Q: The site centres on a small helix alanine, touched by four consecutive residues of a nanobody. The target is 7,8-dihydroneopterin aldolase from Burkholderiales.

Target sequence: MPTRRIFISGLALDARIGILEHERRATQPLHIDAEFDIDIMRNVDDHDIHSVLDYRRLREAIVEECTQAHVNLIETLTEQVAARLLADFDEIRSLRLRISKPMAFSDCAAVGVEIQISR

Starting nanobody: EVQLVESGGGLVQPGRSLTLSCAASGFTIDKYLMGWYRQAPGKQRELVAAILLFVTNYADSVKGRFTISRDNAKNSIYLQMNSLRPEDTALYYCALSRRRSAYLPESSVDYWGQGTQVTVSS

This is the structural model for those sequences.
């Protein structure tokens, strides 16, 4: 049963996330890492972009979900992004999704939440 | 033809419980954003609860008292309403959006049910 892994590494965006007063007033950077195990539905055709799952669509779904509204907990946002991806893309057999706050502490590169979901 | 049919409304005393049902036909609901709205007389329609896959959202006024759920085998969603209060009195509508976001603004609703009345009074 062949699969392909698509990955998105270090996707950076600004989001309204968190319960702290300064977090409510402004956006902060988030970094998003994701891996998608997908079913290979047909042979790759070098002349047809539709023969593969378009990672631009994956990226767009992540960005839209992260930036459309204020979310209090990064855990909540992570679940919302995962649900959106699984709803939009039937091809995903499993996903790993990590959302990180790179600016949370001066002595950490980042802190965040990671989930893994399989169908 | 897509149809949403609500049931389970009625007249109940404060502190009691009701379960609303919304049966969908003409499509499979399993990955679509669905929810419940309500409208009290003279008020704007407001979101009560929404569900997308494993993610649920609730209005602050109902958190801890109401629970939204989905049964894909029956192609239905439910709203369990516990500890009912007079201010929960409203016409309750089932809503479906073809959008697959966890956010269900009223403007994104593609299909509405006809509504079921819930009246909470002594």

How do they meet?

A: All structures and binding effects here come from prediction, not laboratory measurement. Numbering runs sequentially along each chain, and mutations are always the binder's. Its CDR2 loop covers that alanine, target Ala83, while CDR3 reaches target Glu65, Gln68 and Asp88.

Q: Binder Leu52, Leu53 and Phe54 surround target Ala83, and binder Ser101 hydrogen-bonds to target Glu65 and Gln68. Would L52F+L53V+F54V+S101G be a gain or a loss?

A: A predicted loss. No reliable pose emerges, so contacts cannot explain it.

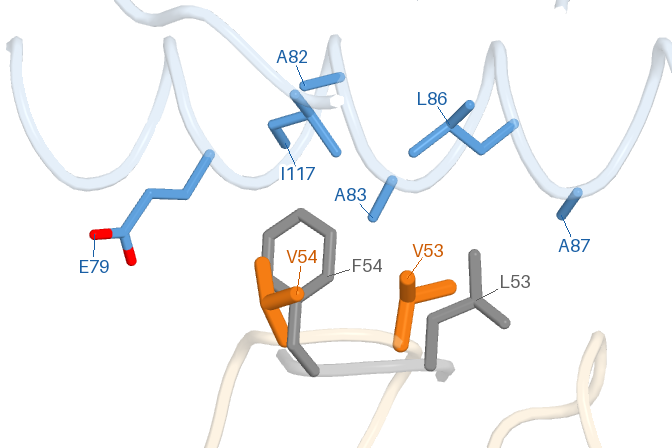
F54V and L53V near target Ala83 and Ile117, with old side chains gray, new ones orange and target residues blue. Each close-up shows one of several predicted models, with close polar atoms joined by dashes; the description keeps to bonds found in a majority of the models.

Q: L52V+F54Y+R99Y+A102Y changes two of those residues, plus Arg99, salt-bridged to target Glu64, and Ala102, whose backbone bonds to target Glu65. Does it enhance binding?

A: No, it reduces predicted binding. The binder's placement is uncertain, and no single mutation can be blamed.

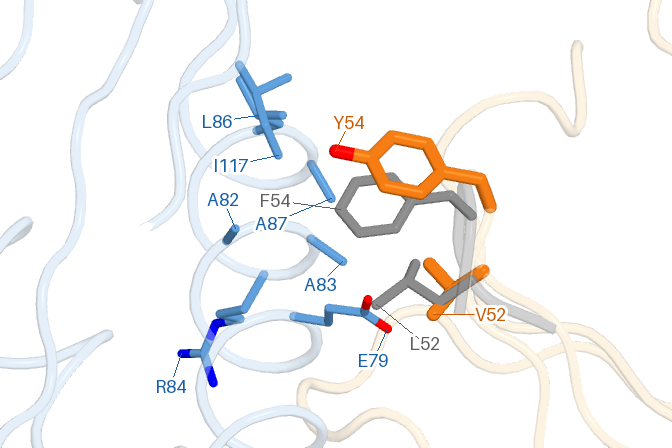
F54Y and L52V, overlaid on the earlier pose, near target Ala83 and Ile117.

Q: Binder Ala102 also touches target Gln80, and Tyr103 rests against target Gln68. Is binding better with A102P+Y103I?

A: No, it is predicted to be worse, with no dependable pose to show why.

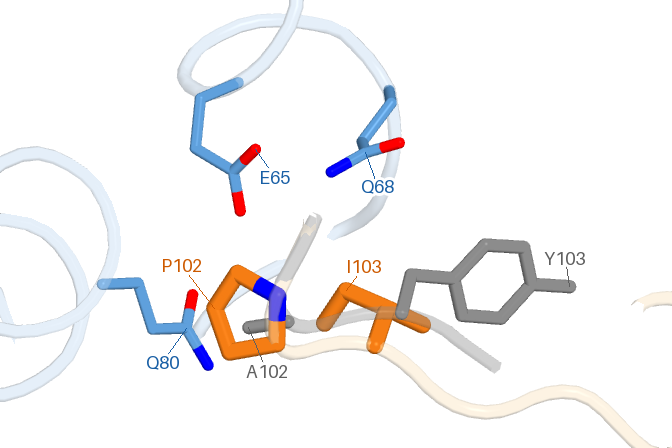
A102P and Y103I beside target Glu65, Gln68 and Gln80.

Q: Binder Arg100 bonds to target Ala87's backbone and salt-bridges target Asp88, while Leu33 has no steady contact. Would L33T+R100N+A102P+Y103L be a gain or a loss?

A: A large predicted gain, replacing the start as the running best. Asn100 touches target Ala87 and hydrogen-bonds to Asp88. Pro102 and Leu103 meet target Gln80 and Gln68 respectively, and Thr33 has no steady partner. The contacts don't reveal which mutation matters.

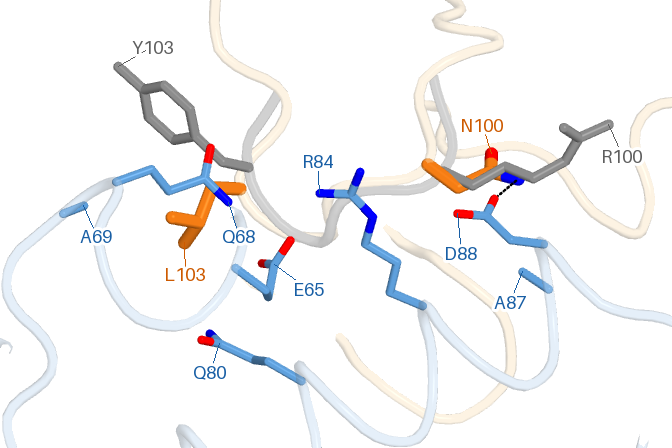
R100N and Y103L with target Gln68, Ala87 and Asp88.

Q: Leu103 now lies against target Gln68. Does the L103I variant enhance binding?

A: Yes, predicted binding improves, and this becomes the running best. Ile103 touches the same glutamine, perhaps with a better fit. Pro102 and Ile103 fare worse in the starting background, so L33T, R100N or both apparently make the difference.

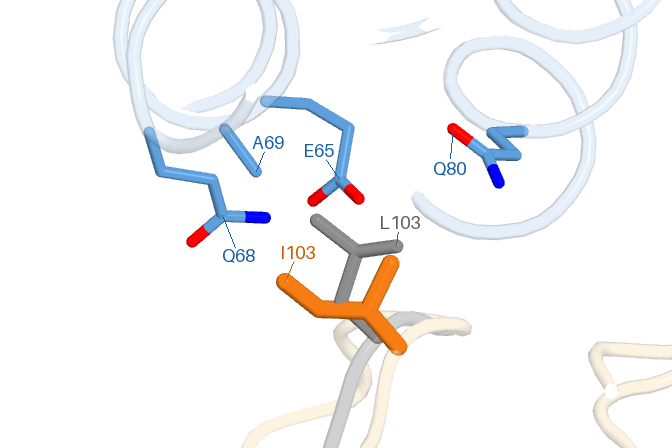
L103I beside target Gln68 and Ala69.

Q: Binder Leu52 sits against target Ala83 and Ala87. Does the nanobody bind better with L52Y?

A: No, far worse in the prediction. No pose is trustworthy, but tyrosine may be too bulky so close to the helix.

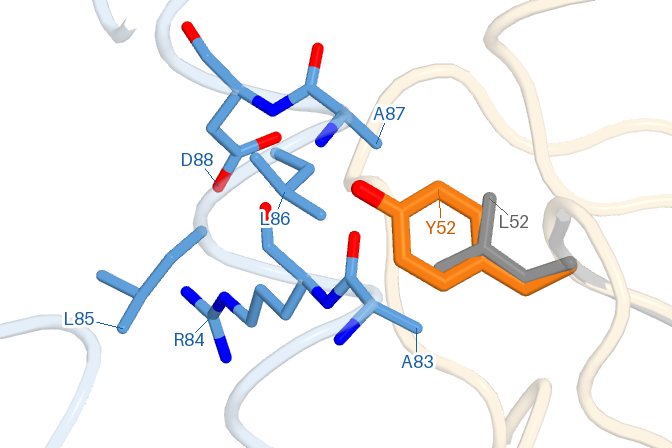
L52Y, overlaid on the earlier pose, near target Ala83 and Ala87.

Q: Binder Phe54 contacts target Glu79, Ala82, Ala83 and Ile117, while binder Arg99 now only grazes target Glu64. Would F54Y+R99Y be a gain or a loss?

A: Neither one, as modelled, so the running best stays. Tyr54 keeps only target Ile117, while Tyr99 hydrogen-bonds to target Glu64, Gln68 and Arg84. The two effects may cancel.

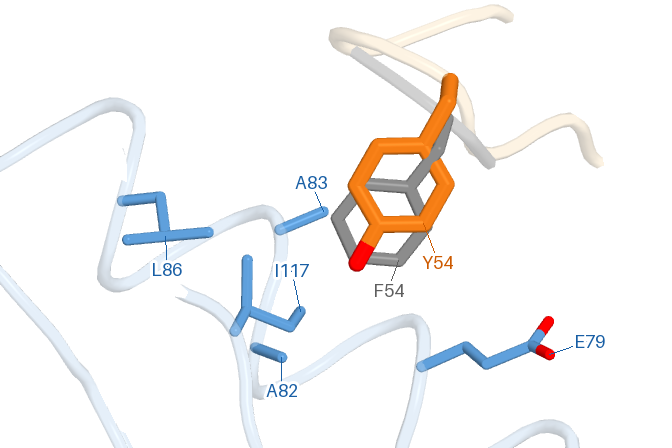
F54Y among target Glu79, Ala82, Ala83 and Ile117.

Q: Binder Leu53 covers target Ala83, Leu86 and Ala87. Does L53G enhance binding?

A: No, it greatly reduces predicted binding. Gly53 makes no steady contact, and Phe54 loses target Ala82. The leucine probably both buries hydrophobic surface and steadies its neighbour.

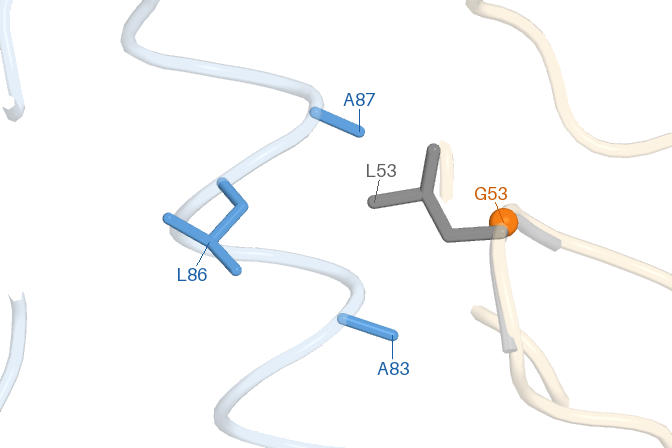
L53G opposite target Ala83, Leu86 and Ala87.

Q: Binder Asn100 touches target Ala87 and bonds to Asp88. Is binding better with N100Y?

A: No, it is computed to be far worse. Without a reliable pose the cause is unclear, though the ring may not fit where a short amide does.

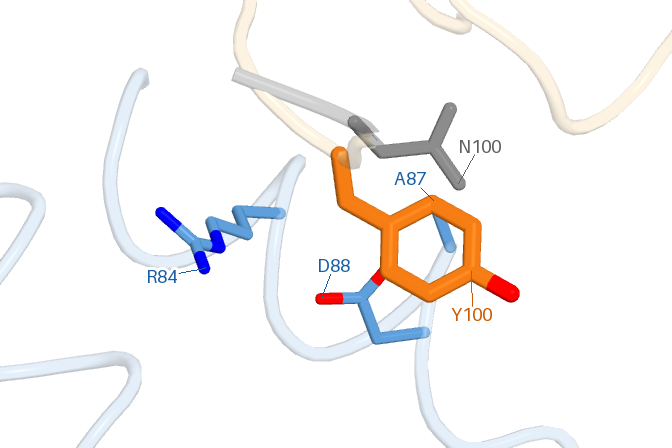
N100Y, overlaid on the earlier pose, near target Arg84, Ala87 and Asp88.

Q: L53S+V55Y+S101A+I103Q replaces Val55, which touches target Glu79, Gln80 and Ala83, along with the helix-covering Leu53 and two partners of target Gln68. A gain or a loss?

A: A large predicted loss. Tyr55 bonds to target Gln80 and Gln103 shifts onto it, but Ser53 retains only target Ala83, and Ala101 loses the serine's hydrogen bonds. Those losses plausibly outweigh the additions.

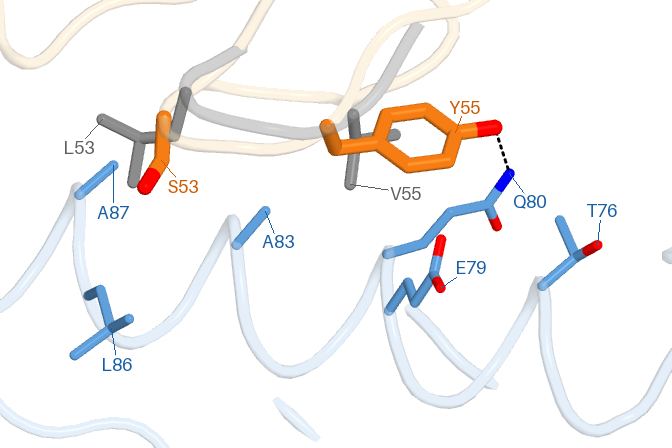
V55Y and L53S with target Thr76, Gln80 and Ala83.

Q: Binder Phe54 and Val55 share target Glu79 and Ala83, while binder Arg99 and Ser101 lie by target Glu64 and Glu65. Does F54M+V55P+R99Y+S101T enhance binding?

A: No, predicted binding falls sharply, leaving no credible pose. Proline might distort CDR2, but its effect isn't isolated.

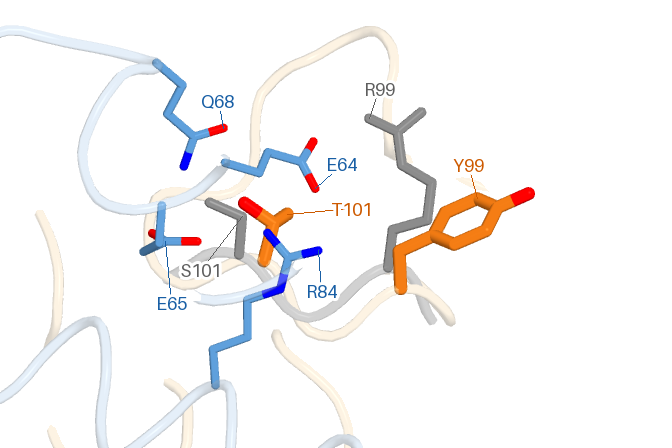
R99Y and S101T, overlaid on the earlier pose, near target Glu64, Glu65 and Gln68.

Q: Binder Asn100 and Ile103 meet target Asp88 and Gln68, whereas binder Thr33 and Leu104 lack steady contacts. Is binding better with T33L+N100R+I103L+L104F?

A: No, far worse by prediction, and the pose is uncertain. This fits a preference for Thr33, Asn100 or both, although the other mutations may contribute.

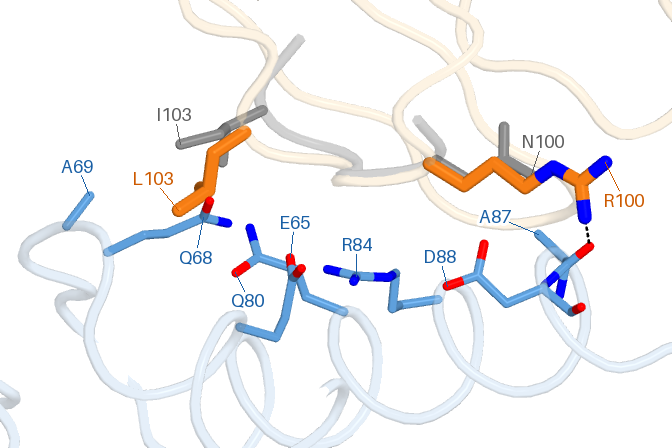
N100R and I103L with target Gln68, Arg84 and Asp88.

Q: Binder Pro102 leans on target Gln80, and Ser108 has no steady contact. Would P102S+S108N be a gain or a loss?

A: A predicted gain, giving a new running best. Ser102 keeps that contact and hydrogen-bonds to target Glu65 and Gln68, while Ser101 gives up its bond to that glutamate. Asn100 trades target Ala87 for a backbone bond to Arg84. Serine offers a hydroxyl and a backbone NH that proline lacks, which probably helps, though Asn108, still without steady contact, could act indirectly.

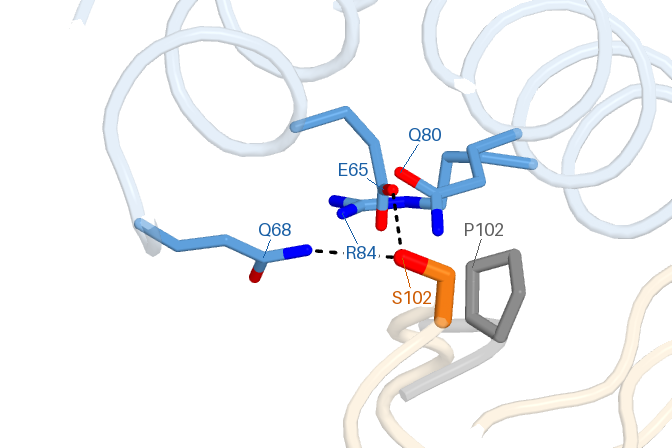
P102S among target Glu65, Gln68 and Gln80.

Q: Binder Ser101 and Ser102 both bond to target Gln68. Does S101H+S102T enhance binding?

A: No, it reduces modelled binding. The hydrogen bonds persist, but Leu52 loses target Arg84 and Phe54 loses target Leu86, both newly gained contacts. The larger side chains may nudge CDR2 away.

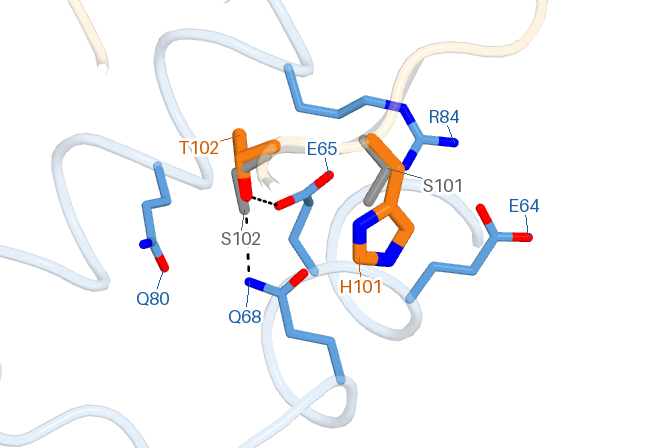
S102T and S101H near target Glu65, Gln68 and Gln80.

Q: Binder Val55 lies against target Glu79, Gln80 and Ala83. Is binding better with V55E?

A: No, it is expected to be worse. Glu55 loses target Ala83 and sits close to target Glu79, suggesting charge repulsion.

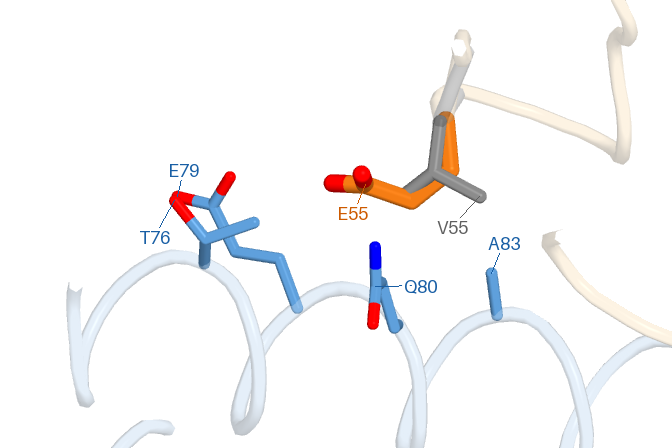
V55E beside target Glu79, Gln80 and Ala83.

Q: Binder Lys31 salt-bridges target Asp90, binder Leu53 and Phe54 cover target Ala83 and Leu86, and binder Ile103 touches target Gln68 and Ala69. Would K31I+L53V+F54V+I103T be a gain or a loss?

A: A large predicted loss, with no convincing pose. Removing the charge and shrinking the hydrophobic side chains could both cost.

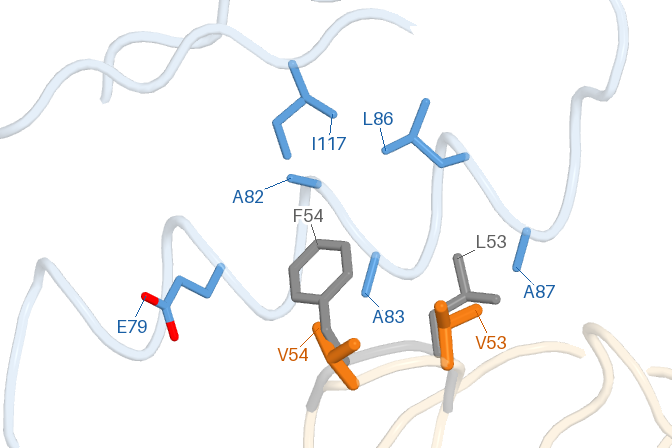
F54V and L53V, overlaid on the earlier pose, near target Ala83, Leu86 and Ile117.

Q: Which design is best overall?

A: The one carrying L33T+R100N+A102S+Y103I+S108N, predicted to bind far better than the start.

Its sequence: EVQLVESGGGLVQPGRSLTLSCAASGFTIDKYTMGWYRQAPGKQRELVAAILLFVTNYADSVKGRFTISRDNAKNSIYLQMNSLRPEDTALYYCALSRRNSSILPESNVDYWGQGTQVTVSS

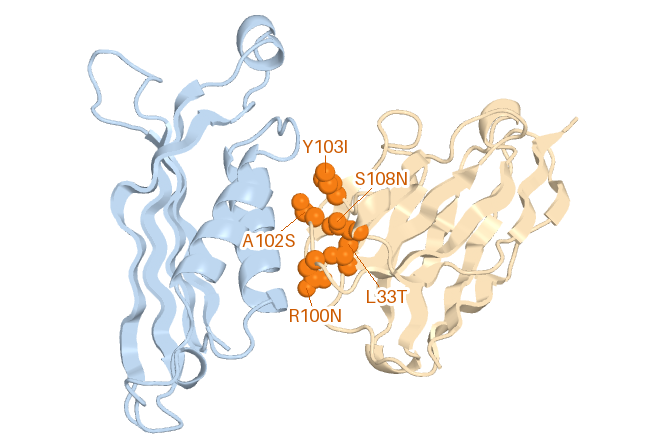
The final complex, with the target pale blue, the binder pale orange and side chains differing from the start as orange spheres.

Q: What does this target want from a binder?

A: The predictions favor hydrophobic binder Leu52, Leu53, Phe54 and Val55 over the helix around target Ala83, with binder Lys31 pairing with target Asp90. In CDR3 they favor compact polar residues: Asn100 for target Arg84 and Asp88, and Ser101 and Ser102 around target Glu65 and Gln68. Isoleucine is preferred over leucine at binder position 103. Binder Thr33 and Asn108 accompany gains, but their own roles are unresolved.

The predictions argue against tyrosine at binder position 52 or 100, removing Leu53's side chain, enlarging both serines together, and placing a negative charge at binder position 55 beside target Glu79.